Engineer: This site on a DUF721 domain-containing protein from Azohydromonas is mostly helical, and it mixes arginines and acidic residues with small greasy patches. How does a nanobody cover such a surface without leaving charges stranded?

The target sequence is: MATTLPPALELSKVLNEHAALQRLTQRLRESNQRFEVATRILPAALRQQLRAGPVDGEGWTLLAPNAAVAAKLRQLLPRIEQHLRDAGFGDKRIRIHLQP

The starting nanobody is: QVQLAESGGGLVQPGGSLRLSCSASGGIKEVDYMGWYRQAPGKQRELVASIYLDTGDDTNYADSVKGRFTISRDNVEKRVYLEMNNLKPEDTAVYYCNAGNITGDYWGQGTQVTVSS

The predicted pose of the binder on its target:
Amino acid sequence: MATTLPPALELSKVLNEHAALQRLTQRLRESNQRFEVATRILPAALRQQLRAGPVDGEGWTLLAPNAAVAAKLRQLLPRIEQHLRDAGFGDKRIRIHLQP
Amino acid sequence: QVQLAESGGGLVQPGGSLRLSCSASGGIKEVDYMGWYRQAPGKQRELVASIYLDTGDDTNYADSVKGRFTISRDNVEKRVYLEMNNLKPEDTAVYYCNAGNITGDYWGQGTQVTVSS
Repeated sequence: MATTLPPALELSKVLNEHAALQRLTQRLRESNQRFEVATRILPAALRQQLRAGPVDGEGWTLLAPNAAVAAKLRQLLPRIEQHLRDAGFGDKRIRIHLQP
Repeated sequence: QVQLAESGGGLVQPGGSLRLSCSASGGIKEVDYMGWYRQAPGKQRELVASIYLDTGDDTNYADSVKGRFTISRDNVEKRVYLEMNNLKPEDTAVYYCNAGNITGDYWGQGTQVTVSS
């Protein structure tokens, strides 16, 4: 029977959903910030092939379209990591994943 | 030894303008990218504007400065500029020049910009 939630429970549910959306928005913003800093030292032709991936407590993901681009990224990784460290983003490892 | 020198900082009223300049001296033979970062006291350093010096010069700006700041360069003198217009109190920070290539990344010592009435 109870087809509607009490007003207090409905408010609590809305507040929880709002907090979850804010947390997701913050993770997306952090990933984009890292992407902008990391890729500004790369040529445009390479940067345009890359996408920002997830950020979490263990690391940050850079997405490459194929194995050849990923291999090039891995060769550049020490320089990218150093630049991120110098810019204040040195607290996370970079994971390189494929996303065709 | 590579050295970056910033100039053009100072005190300005809200709505005012400043032009920052950064020059590279010493041993930078090829510069692939140049940019400006800023850091307010107690805050993390953030990217303000960057330029990658390839065909067509690839520029990028932080959302907070788009439309107000312009990065440009002088190929002959290895110099980069940041034109800052419509300055706001939140733009107050030490501004750092960054430049480099695949083999090295270099930073200037910073120039203070203060926007206050």

Analyst: It has to match both shape and polarity. All structures and binding effects here are computed, not measured. Numbering runs sequentially along each chain rather than following an antibody scheme. Every substitution is in the binder, and each candidate is built on and compared with the baseline, the best design so far.

Engineer: Should S50R+Y52F+D54N be considered a downgrade from the start?

Analyst: Yes, a large predicted downgrade, with no dependable pose. In the starting CDR2, S50 rests against target R40, Y52 covers target I41, L42 and P43, and D54 grazes target A44. A new arginine beside R40 could bring crowding and repulsion, but the substitutions can't be judged separately.

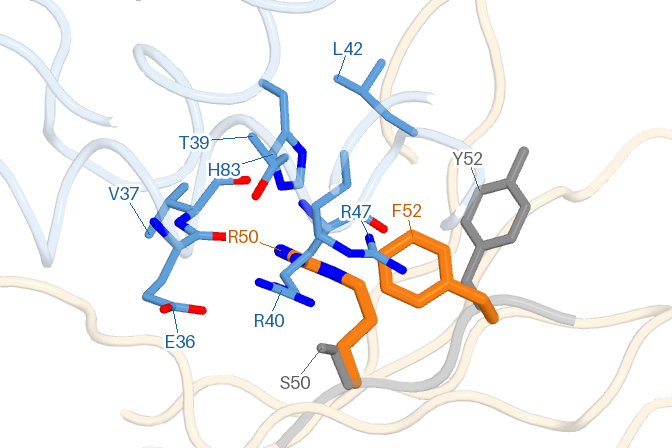
Y52F and S50R laid onto the earlier pose near target R40, L42 and R47, with old side chains gray, new ones orange and target residues blue. Only one of the repeated predictions is pictured each time, with dashes for its possible hydrogen bonds; only those that persist from model to model count as bonds in the text.

Engineer: Is binding enhanced by G100A?

Analyst: No, it is predicted to be greatly diminished, and the complex becomes uncertain. G100, in CDR3, has no stable contact with the target, so contacts don't explain this. The loop may need a backbone shape that glycine allows.

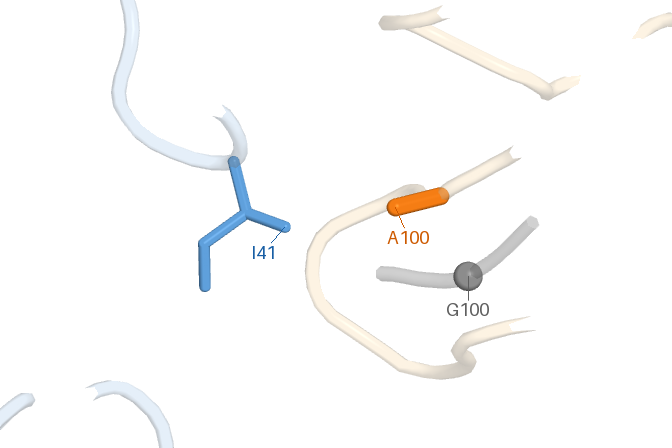
G100A near target I41.

Engineer: Would D32N+Y33S+Y52F strengthen the grip?

Analyst: Yes, the predicted grip is much stronger, and this becomes the baseline. In CDR1, D32 has no steady partner, whereas N32 lies against target I41 and L42. Y33 touches target I41 and hydrogen-bonds to target R79, while S33 instead hydrogen-bonds with target R40, including its backbone. F52 leaves the tyrosine's patch for target R40 and R47.

The binder's Y37 also gains a hydrogen bond to R40, and the salt bridge to R47 passes from binder D58 to D54. A smaller residue at 33 may let the binder close around R40, though the credit belongs to the set.

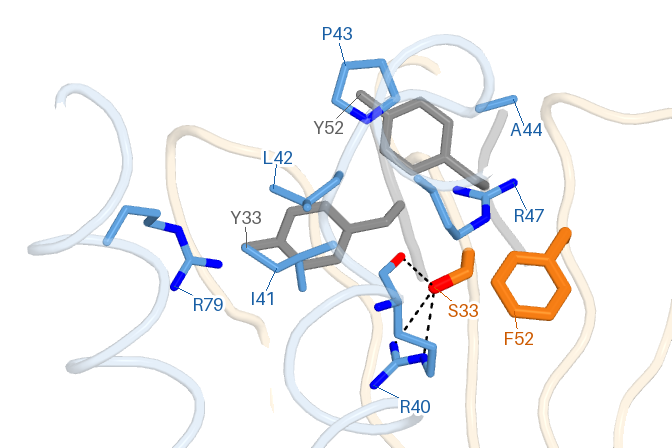
Y52F and Y33S among target R40, I41, L42, P43, R47 and R79.

Engineer: True or false: S50Q+F52Q+G104W would outperform the baseline.

Analyst: False, it is predicted to underperform badly, with no convincing placement. S50 and F52 both lie against target R40, and G104 in CDR3 hydrogen-bonds through its backbone to target R79. Added bulk at 50 or 104, or the missing ring at 52, could each be responsible.

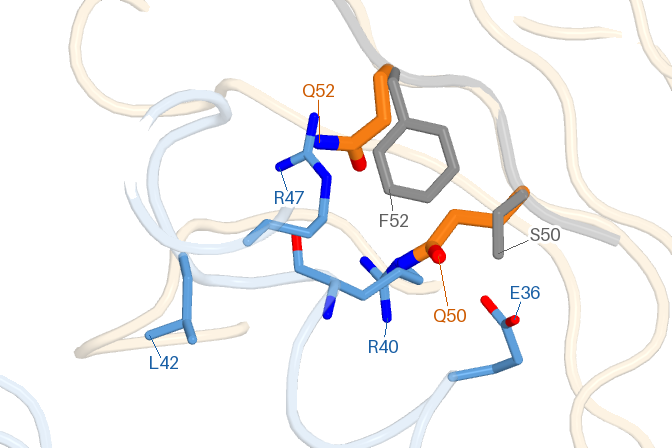
F52Q and S50Q laid onto the earlier pose near target E36, R40 and R47.

Engineer: Say whether N32I+F52E+D105L raises binding.

Analyst: It doesn't; predicted binding falls steeply and no reliable pose emerges. Besides changing the contacts at 32 and 52, this removes CDR3's D105, which forms a salt bridge with target R79 and a hydrogen bond with target H83. Leucine can make neither, which may be part of the cost.

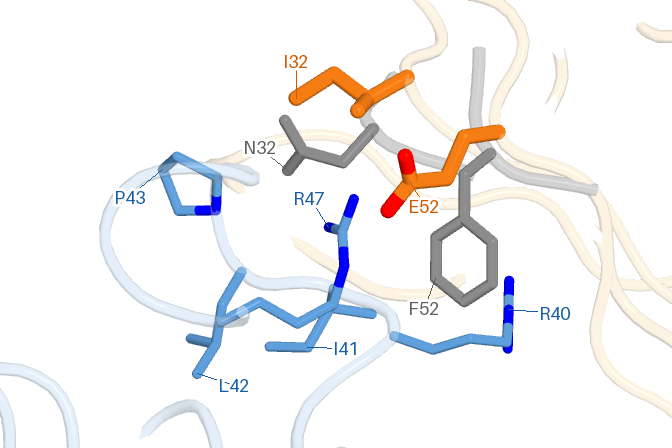
N32I and F52E laid onto the earlier pose near target R40, I41, L42 and R47.

Engineer: I'm tempted to drop N32I+F52D+N101D. Would that mean missing a better binder?

Analyst: No, drop it; computed binding declines sharply, without a trustworthy pose. In the baseline, F52 sits against target R40 and R47, and N101's backbone bonds to target R79. Acids seem natural partners for arginines, but they may not replace a ring's broad contact. N32I also clouds the cause.

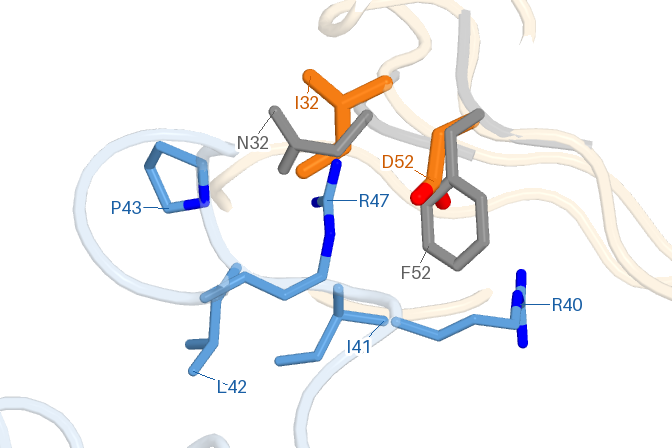
N32I and F52D laid onto the earlier pose near target R40, I41, L42 and R47.

Engineer: Should D105M count as a downgrade?

Analyst: Yes, a large one in the predictions. Methionine touches target R40 and H83 but gives up the R79 salt bridge and the H83 hydrogen bond. Binder S33 and Y37 also lose hydrogen bonds to R40. The aspartate's polar links seem to outweigh its closeness to the like-charged target D86.

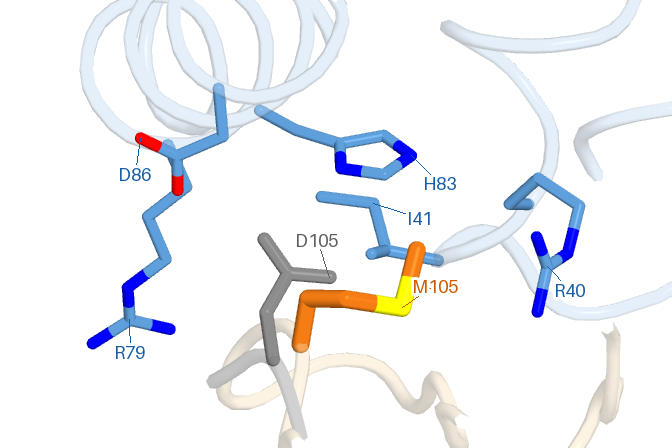
D105M with target R40, R79, H83 and D86.

Engineer: Does M34V enhance binding?

Analyst: Yes, predicted binding is enhanced, and the baseline now includes it. Both residues at this CDR1 position only brush target R40. Binder Y37 even loses hydrogen bonds to target R40 and H83, so contacts don't account for the gain. Position 34 usually points into the nanobody's core, where valine might support the loop differently.

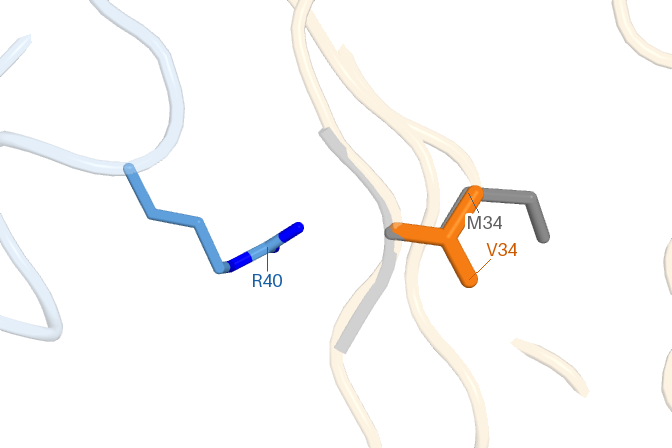
M34V near target R40.

Engineer: Would I102E tighten the grip?

Analyst: No, modelled binding stays roughly where it is, and the baseline keeps isoleucine. This CDR3 residue retains its backbone-to-backbone hydrogen bond with target I41 and its contacts with target P43 and L76. It loses contact with target L42 and its backbone bond to target R79, while binder Y37 regains its bonds to target R40 and H83. Those changes may cancel.

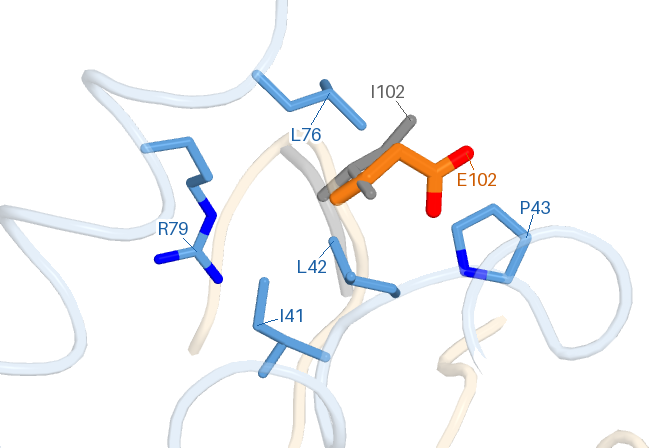
I102E with target I41, L42, P43, L76 and R79.

Engineer: True or false: G35D would beat the baseline.

Analyst: False, it is expected to do far worse. G35 in CDR1 just skims target R40. Aspartate presses against that arginine without forming a salt bridge, and binder S33, L47 and N98 each lose an interaction with it. The glycine probably leaves room that R40 needs.

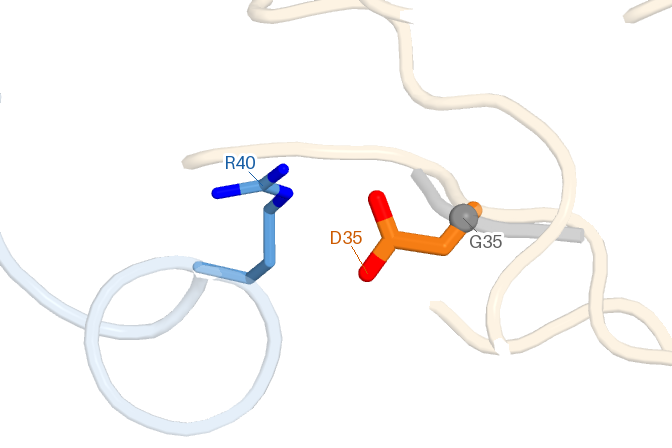
G35D beside target R40.

Engineer: Say whether N32D+G35L+T55K raises binding.

Analyst: It doesn't; the prediction is far lower, with the pose unresolved. N32 touches target I41 and L42, while T55 in CDR2 only grazes target A44, R47 and Q48. Leucine at 35 could crowd target R40, as aspartate seems to, and the new charges could also contribute.

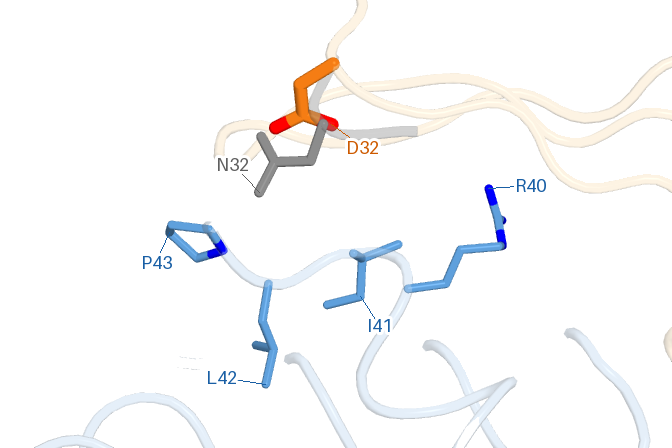
N32D laid onto the earlier pose near target R40, I41, L42 and P43.

Engineer: If I drop N32L+F52P+I102V, do I miss a better binder?

Analyst: No, predicted binding drops heavily, and no credible complex forms. N32 and I102 share the target's greasy stretch around L42, and F52 meets target R40 and R47. Proline removes the ring and may distort CDR2, but it isn't tested alone.

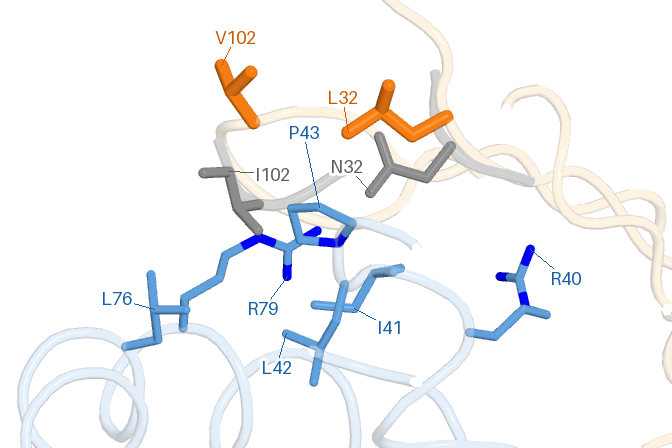
I102V and N32L laid onto the earlier pose near target I41, L42, P43 and L76.

Engineer: Is V34L+N98L+T103S a downgrade?

Analyst: Yes, a severe predicted downgrade, leaving the pose in doubt. V34 and T103 make only glancing contacts, but N98 in CDR3 hydrogen-bonds to target R40 through both backbone and side chain. Losing its amide is a plausible cause, though not an isolated one.

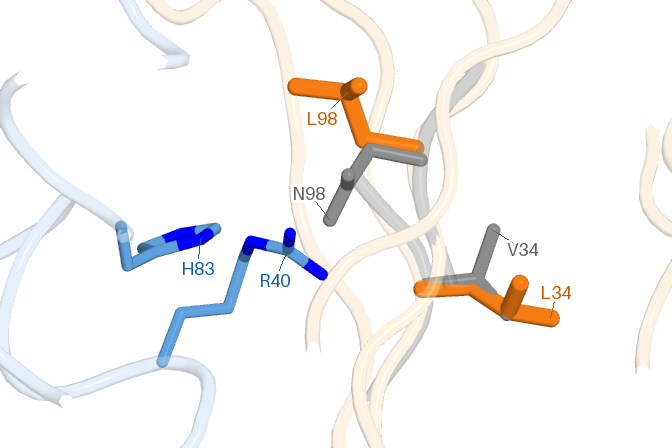
N98L and V34L laid onto the earlier pose near target R40 and H83.

Engineer: Is binding enhanced by S33L?

Analyst: No, computed binding is much diminished, with no settled pose. Leucine lacks the hydroxyl that serine offers target R40 and needs more room. This suggests the baseline's arrangement depends on a small polar residue here.

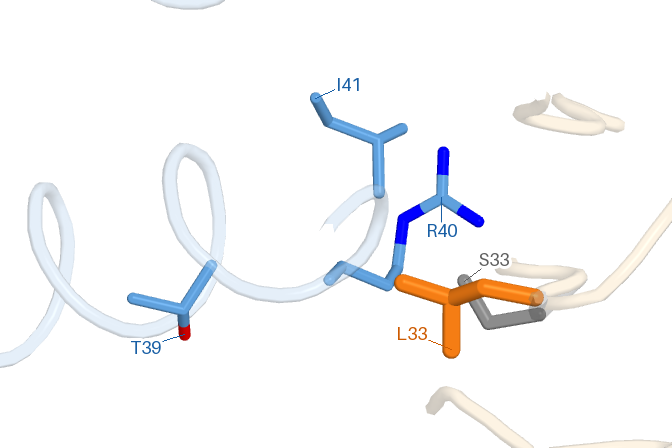
S33L with target T39, R40 and I41.

Engineer: Would F52W strengthen the hold?

Analyst: No, it weakens the predicted hold, though less drastically. Tryptophan still lies against target R40 and R47, and binder Y37 gains a hydrogen bond to R40. The contacts don't explain the decline; the larger ring may simply fit less well.

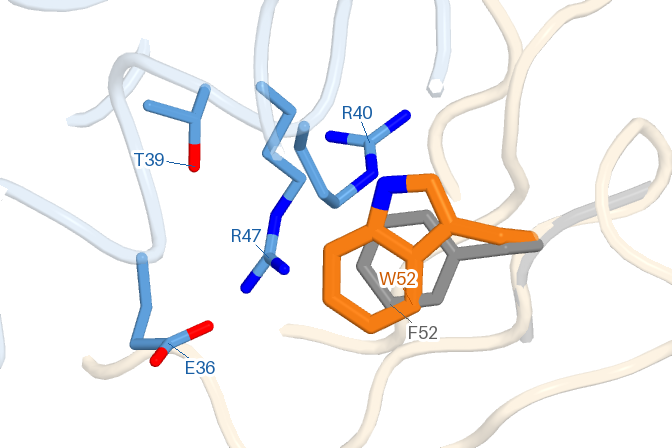
F52W with target E36, T39, R40 and R47.

Engineer: True or false: G104P would outperform the baseline.

Analyst: False, it is predicted to fall far short. Glycine's backbone hydrogen-bonds to target R79, whereas proline keeps no steady target contact. The pose shifts, binder N32 leaves target I41 and L42, and binder S33 loses its backbone bond to target R40. Proline's rigid ring and missing backbone NH probably disrupt CDR3.

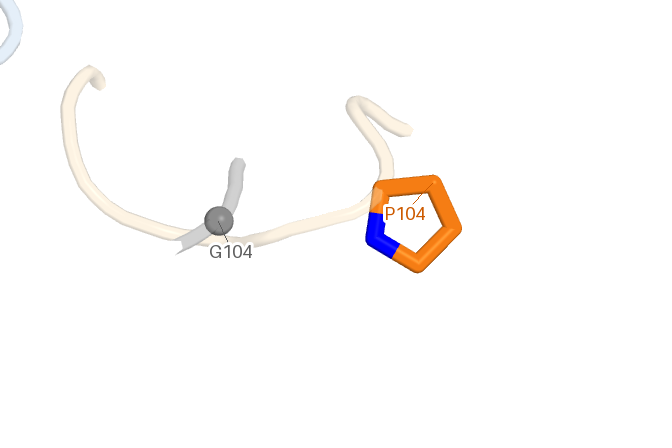
G104P, with the old binder laid onto the new pose and no target residue close enough to draw.

Engineer: Say whether D54S raises binding.

Analyst: It doesn't; it lowers predicted binding greatly. D54 forms a salt bridge with target R47 and a hydrogen bond to the backbone of target A44, while serine merely brushes A44. Farther away, binder Q44 loses its hold on target G88 and F89. The acid appears to anchor CDR2 and help seat the whole binder.

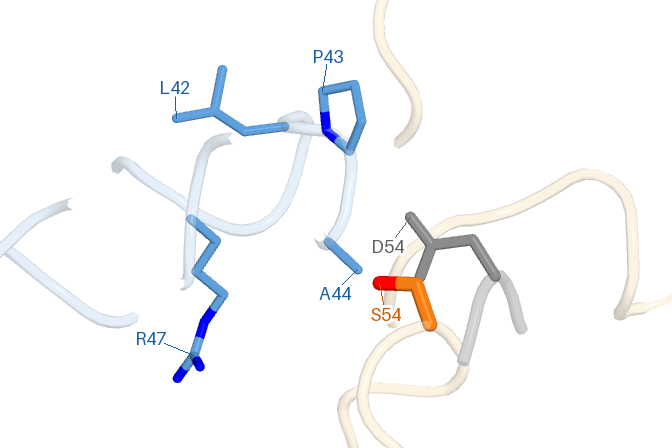
D54S with target L42, P43, A44 and R47.

Engineer: Which design comes out best overall?

Analyst: The one carrying D32N+Y33S+M34V+Y52F. It is predicted to bind far better than the start, with a confidently modelled interface.

Its sequence is: QVQLAESGGGLVQPGGSLRLSCSASGGIKEVNSVGWYRQAPGKQRELVASIFLDTGDDTNYADSVKGRFTISRDNVEKRVYLEMNNLKPEDTAVYYCNAGNITGDYWGQGTQVTVSS

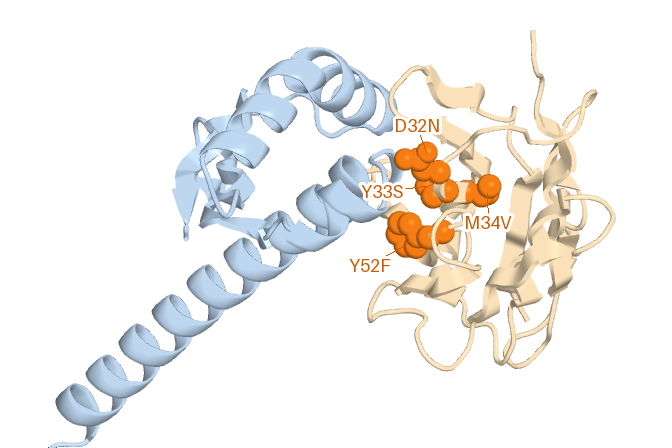
The whole final complex, with the target pale blue, the binder pale orange and side chains that differ from the start as orange spheres.

Engineer: So what does this target want from a binder?

Analyst: The predictions favor a close, uncrowded fit around target R40: small polar S33, N98 as a hydrogen-bond partner, room left by G35, and phenylalanine rather than tryptophan at 52. Valine is preferred to methionine at 34. They also favor acids at particular places, with binder D54 facing target R47 and binder D105 facing target R79 and H83.

CDR3 does best with G100 and G104 kept and its backbone within reach of target R79. Binder N32 and I102 cover the target's greasy stretch, although 102 tolerates glutamate. In the framework, binder L47 and N60 meet target E36, while binder Q44 and W107 reach the target's stretch from D86 to F89, all untested by substitution.

The predictions argue against added bulk at 33 or 35, replacing either anchoring aspartate with a neutral residue, stiffening CDR3, and assuming that any acid near an arginine will help.